# An antibody interface with a methyltransferase DNA-binding domain

The surface this antibody covers consists of two helical stretches, the loops beside them and a segment near the C-terminus. It belongs to a methylated-DNA-[protein]-cysteine S-methyltransferase DNA binding domain-containing protein.

Target sequence: MKKSGPPGTYEIIWETVRLIPRGRVASYGQVAVEAGLPGQARLVGYALHALPPSSGVPWHRVINSQGKISLPPGSPAYSRQRLLLQREGIVLEDGKIDMKRYGWLRKMHIR

Starting antibody Fv: VH: QVQLVQSGAEVKKPGASVKVSCKAFGYTFTKSILHWVRQAPGQGLEWVGWISPNSGDTNYAQKFQGRVTMTRDTSISTAYMELSRLRSDDTAVYYCARLKIGVNGFDIWGQGTMVTVSS VL: DIQMTQSPSSVSASVGDRVTIACRASESVSYYLNWYQQRPGKAPQLLIYAADDLHSGVPSRFSGSGSGTDFTLTINSLQPEDFATYYCQQVLSDPYTFGGGTKLEIK

A model of the two together, with the target as the first chain:
Amino acid sequence: MKKSGPPGTYEIIWETVRLIPRGRVASYGQVAVEAGLPGQARLVGYALHALPPSSGVPWHRVINSQGKISLPPGSPAYSRQRLLLQREGIVLEDGKIDMKRYGWLRKMHIR
Amino acid sequence: QVQLVQSGAEVKKPGASVKVSCKAFGYTFTKSILHWVRQAPGQGLEWVGWISPNSGDTNYAQKFQGRVTMTRDTSISTAYMELSRLRSDDTAVYYCARLKIGVNGFDIWGQGTMVTVSS
Amino acid sequence: DIQMTQSPSSVSASVGDRVTIACRASESVSYYLNWYQQRPGKAPQLLIYAADDLHSGVPSRFSGSGSGTDFTLTINSLQPEDFATYYCQQVLSDPYTFGGGTKLEIK
């Protein structure tokens, strides 16, 4: 029997990821800051890995700080994330997303 | 309607411990990180640390590491901060505050708990 | 730790005045900067988050500006209820440090 339900801060991270708009992406580090857990980018990764099936959390909108999908290229998981991003109109060029164009900017006038 | 209500004032001797409670009303206790901030008389605000009410995970300012313990009881929507080995410079008003997701700011504060440490 | 420096430490002004309060971070905090108002004997209250977004219920005479290291809180047309101490706070990294406060006194 699975005793450990969702790890503690995971729900807070999941709710933060829900704030990322369709057609936008955020880095793991940015999600950590927005969740009030600065410096906890690795914890964001763990939280996304632990998502319940059919959660509806837009995990595909979270990428690394270099604008790339963190999963191994050629893996089924990589291809699924790429497809979900492309369905939102996000263009990947050589596996890289233009963070100036697609990055989640809560303050549009600041860049 | 959203409210954090703290326990009453405490007077302690140096070396003792104090445990302050903070009860949440009007929001889902487990969906926001709860922070503790203190303010010595006539002084500014000093961050003590946070607790995730969901998991019980904590993070403390280095200054308090080893002396502060934050816990919670989700069944009564209450967080606790215990500070041990008290000294006179721990005299302060202790606040709990909610970090609101989407705002990333302390939008709801408890009324404060005065802790006085005197010999 | 990111140090937050406020200036001035106190200011006296008259009702109707325009008051500015400065906050400087020791390193960039991007827009992760909040402002709080604390009236005597009360808990702080959130005024502004994300450098320039007004919290719900805050009068429009309050505004925030800045990014990176230099931030300003402005009160246009000062009211008697604005007599308080004001704190900036960075929320980019632990520990969440506050500025030293600016006490606003009504002449």

All structures and outcomes here are computer predictions, not laboratory measurements. Residues are numbered sequentially along each chain, not by an antibody scheme. Each variant is built on the running best, and its replacement is kept only if it ranks better.

## Around the target's helices and C-terminal segment

The first replacement is heavy-chain Leu99Gly, in CDR-H3, where the leucine rests against target Gly36. The variant ranks worse. It cannot be placed reliably on the target, so its contacts are unknown. Glycine removes the packing surface and frees the backbone, and either could unsettle the loop.

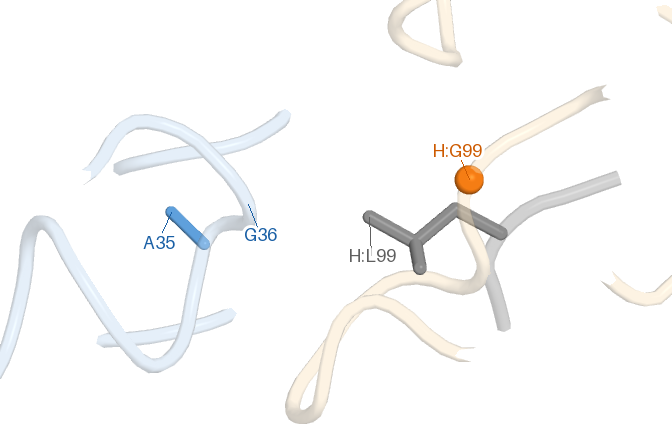
Heavy-chain Leu99Gly near target Ala35 and Gly36, with the old side chain gray, the new one orange and target residues blue. The close-ups each come from a single predicted structure, whose polar contacts are dashed; the text goes by what most predictions agree on, which may be fewer bonds.

Light-chain Asp52Gln alters a CDR-L2 residue that forms a salt bridge with target Lys107. The ranking is essentially unchanged. Glutamine finds no stable partner, and neighbouring light-chain Asp53 also loses its bridge to that lysine. These charge pairs seem to contribute little, perhaps because water competes for them.

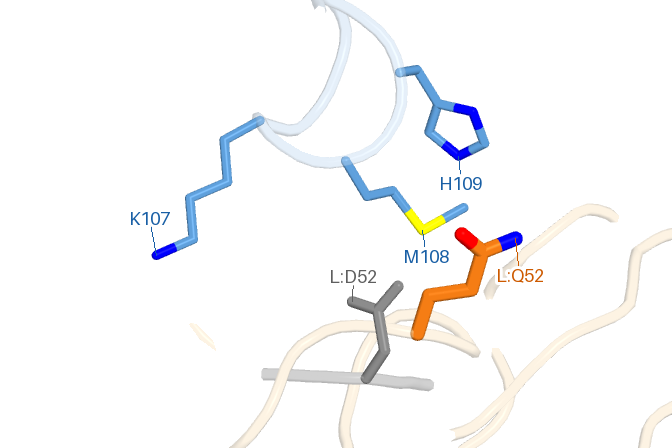
Light-chain Asp52Gln beside target Lys107, Met108 and His109.

In CDR-H2, heavy-chain Asn54Phe replaces an asparagine that lies against target Gly8 and hydrogen-bonds to target Glu11. Predicted affinity stays about level. Phenylalanine keeps the Gly8 contact without the hydrogen bond, which suggests that the bond is dispensable and the extra bulk brings no net benefit.

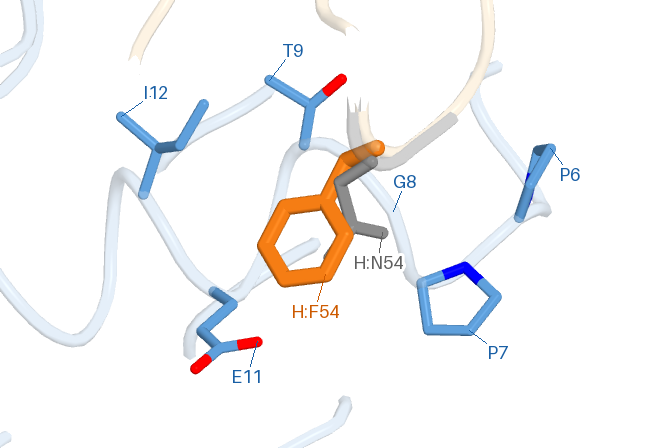
Heavy-chain Asn54Phe with target residues including Gly8, Thr9 and Glu11.

Heavy-chain Leu99Tyr returns to the leucine that touches target Gly36. The modelled interface improves, and this variant becomes the running best. Tyrosine lies against target Ala35 and Gly36 and hydrogen-bonds to the backbone of target Val33 and Glu34. Nearby, heavy-chain Asn104 trades its bond to the Val33 backbone for bonds to target Arg106 and to both the backbone and side chain of Glu34.

Small residues leave the target's backbone accessible at this helix end. A ring with a polar tip can probably both cover that surface and bond to it, which fits the order of tyrosine above leucine above glycine.

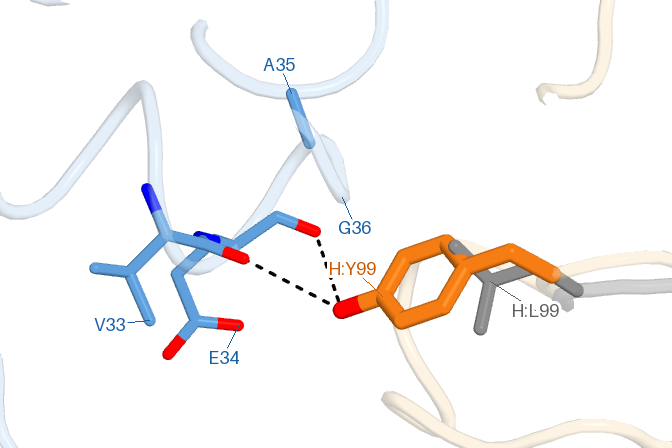
Heavy-chain Leu99Tyr against target Val33, Glu34, Ala35 and Gly36.

Further along CDR-H3, heavy-chain Ile101His changes a residue nestled against target Ile12 and Thr16. This replacement is expected to reduce affinity. Histidine contacts target Glu15 and Ala35 instead. Heavy-chain Tyr99 and Asn104 lose their bonds to the target Glu34 backbone, and Asn104 loses its bond to target Arg106.

Heavy-chain Lys31 gains a salt bridge to target Glu11, and Asn104 now leans on Glu34, but these do not compensate. The polar ring probably suits isoleucine's site poorly and disturbs the surrounding loop.

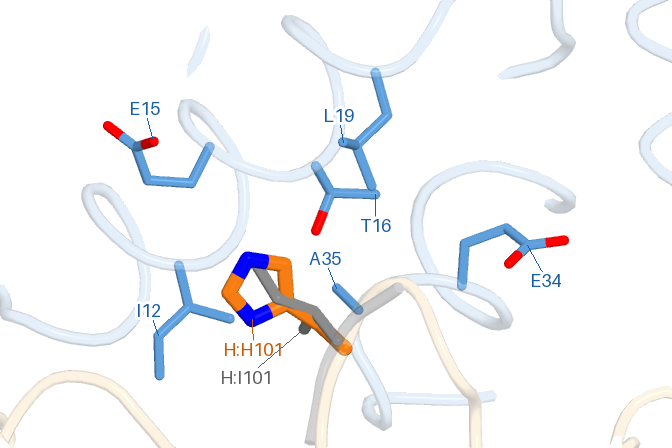
Heavy-chain Ile101His among target Ile12, Glu15, Thr16 and Ala35.

## The nonpolar residues near target Ile12 and Pro38

Light-chain Ser93Val, in CDR-L3, replaces a serine that only grazes target Pro38. It ranks about level with the running best. Valine makes the same marginal contact, while light-chain Tyr31 loses a hydrogen bond to the target Arg106 backbone. The new side chain apparently buries too little surface to matter.

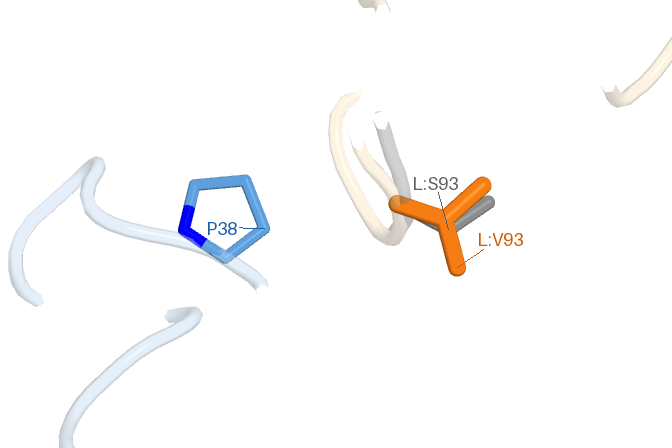
Light-chain Ser93Val near target Pro38.

Heavy-chain Ile101Tyr puts another ring in place of the isoleucine that meets target Ile12 and Thr16. The modelled interface deteriorates sharply. No dependable arrangement of the complex emerges, so contacts cannot explain the result. Taken with histidine, it suggests that this site accommodates a compact aliphatic side chain better than a ring bearing polar atoms.

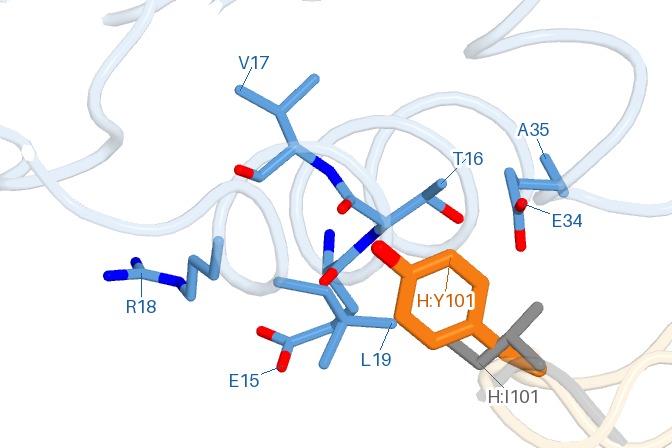
Heavy-chain Ile101Tyr, laid onto the earlier design's pose, near target Glu15, Thr16, Leu19 and Ala35.

In CDR-H1, heavy-chain Ile33Arg changes a side chain in contact with target Ile12 and Leu37. The variant ranks far worse, and its position on the target is uncertain. A likely cause is the cost of pressing a long, charged group against hydrophobic residues, which cannot replace the water it must shed.

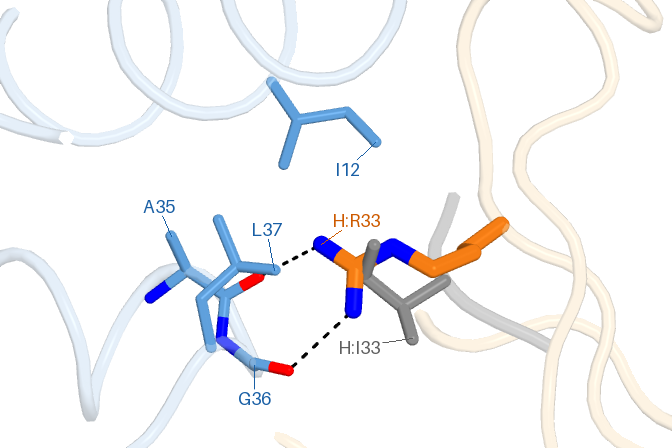
Heavy-chain Ile33Arg with target Ile12, Ala35, Gly36 and Leu37.

## Near the two ends of the target chain

Light-chain Asp52Arg reverses the charge of the aspartate paired with target Lys107. Little change in affinity is expected. Arginine only brushes target Met108 and His109, while Lys107 also loses its bridge to light-chain Asp53 and its contact with light-chain Tyr31. Tolerance of a charge reversal strengthens the inference that these salt bridges carry little of the interface.

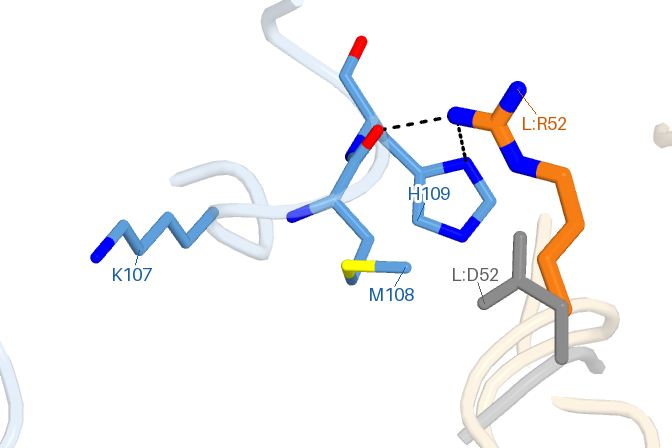
Light-chain Asp52Arg beside target Lys107, Met108 and His109.

Heavy-chain Asn54Gly removes a side chain that, in the running best, sits against target Gly8. This variant ranks far better and is carried forward. Glycine makes only faint contact with Gly8, so direct contacts do not explain the gain. It may let CDR-H2 adopt a turn or a close approach that is difficult for both asparagine and phenylalanine.

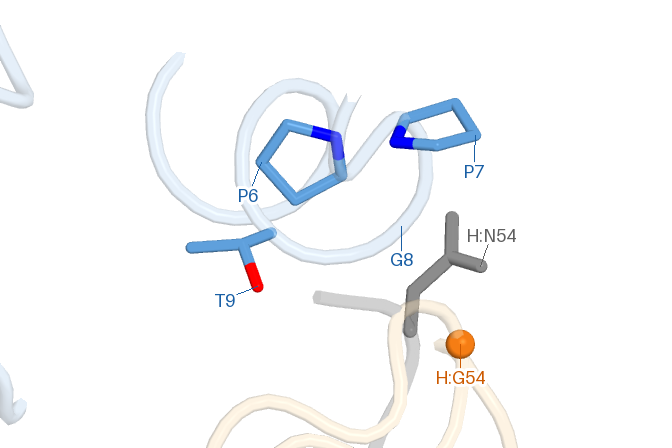
Heavy-chain Asn54Gly next to target Pro6, Pro7, Gly8 and Thr9.

Heavy-chain Gly54Ser then adds a small side chain where glycine skims target Gly8. The modelled interface deteriorates, so glycine stays. Serine does fit against Gly8, and it hydrogen-bonds to the backbone of target Gly8 and Thr9. More contacts therefore need not mean a better design: backbone freedom or lack of bulk probably matters more here.

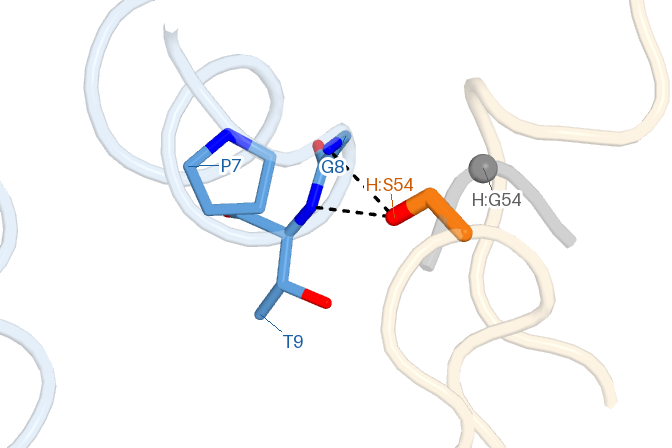
Heavy-chain Gly54Ser next to target Pro7, Gly8 and Thr9.

## The light chain along target Val33 to Pro38

Light-chain Asp94Ile changes a CDR-L3 residue at the edge of contact with target Pro38. The ranking holds steady, and aspartate is retained. Isoleucine settles against the proline, while light-chain Tyr31 loses contact with target Ile110. The two effects may cancel, or both may be minor.

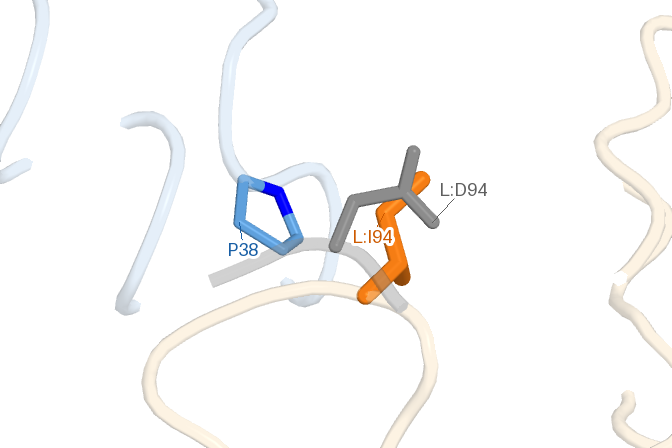
Light-chain Asp94Ile near target Pro38.

In CDR-L1, light-chain Tyr32Val replaces a tyrosine that covers target Val33 and Glu34 and hydrogen-bonds to the glutamate. It is expected to reduce affinity greatly. The prediction yields no trustworthy placement for this variant. Valine lacks both the ring's reach and its hydroxyl, and this one replacement cannot show which loss matters more.

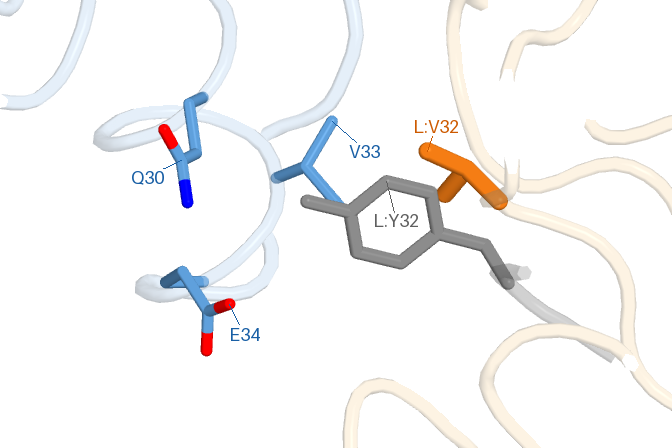
Light-chain Tyr32Val with target Gln30, Val33 and Glu34.

## The second CDR of each chain

Heavy-chain Ser52Ile replaces a serine that hydrogen-bonds to target Thr9. The replacement is expected to enhance affinity and joins the running best. Isoleucine presses against target Thr9 and Ile12, while heavy-chain Ile33 exchanges its contact with Ile12 for one with target Gly36. Covering more nonpolar surface plausibly outweighs the lost hydrogen bond.

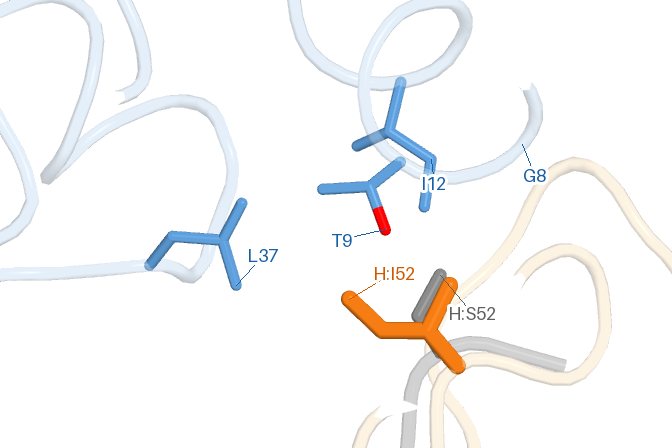
Heavy-chain Ser52Ile among target Gly8, Thr9, Ile12 and Leu37.

Light-chain Asp52Glu lengthens the acidic side chain that pairs with target Lys107. The variant ranks much the same, leaving the running best unchanged. Despite keeping the charge, glutamate makes only glancing contact with the lysine. As with glutamine and arginine, losing the salt bridge appears to cost little.

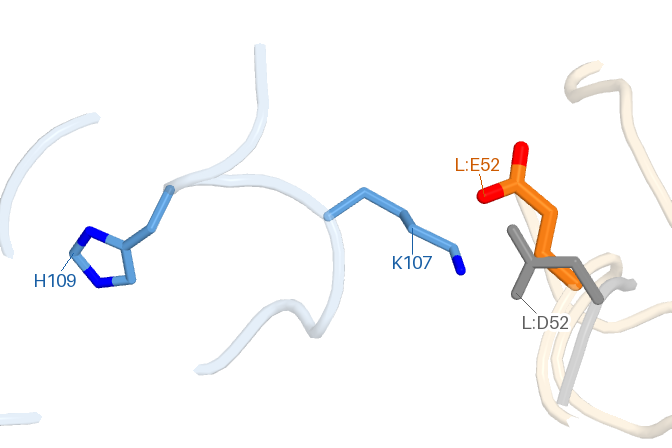
Light-chain Asp52Glu beside target Lys107 and His109.

## The interface as a whole

The best design overall carries heavy-chain Ser52Ile/Asn54Gly/Leu99Tyr. It ranks far better than the start, and its interface is predicted with confidence.

Final sequence: VH: QVQLVQSGAEVKKPGASVKVSCKAFGYTFTKSILHWVRQAPGQGLEWVGWIIPGSGDTNYAQKFQGRVTMTRDTSISTAYMELSRLRSDDTAVYYCARYKIGVNGFDIWGQGTMVTVSS VL: DIQMTQSPSSVSASVGDRVTIACRASESVSYYLNWYQQRPGKAPQLLIYAADDLHSGVPSRFSGSGSGTDFTLTINSLQPEDFATYYCQQVLSDPYTFGGGTKLEIK

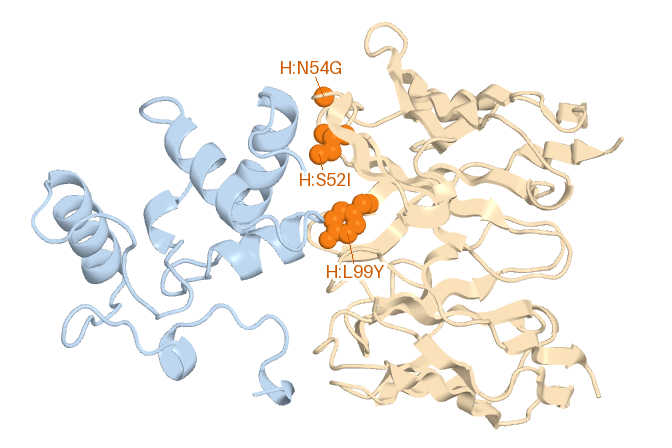
The final complex, with the target pale blue, the antibody pale orange and the side chains that differ from the start as orange spheres.

The predictions favor a binder that covers the target's nonpolar surface around Ile12 and Leu37 with branched aliphatic side chains, here isoleucines at heavy-chain positions 33, 52 and 101. Along target Val33 to Gly36, they favor tyrosines at heavy-chain 99 and light-chain 32, which combine packing with hydrogen bonding. Heavy-chain Asn104 adds bonds beside them, although its own contribution is untested. At heavy-chain 54, facing target Gly8, glycine is preferred even over a residue that makes more contacts.

The changes to avoid are arginine at heavy-chain 33, polar rings at heavy-chain 101, a side chain at heavy-chain 54 and small residues at either tyrosine position. Light-chain positions 52, 93 and 94 tolerate the replacements tried, but none of those offers a predicted gain in affinity.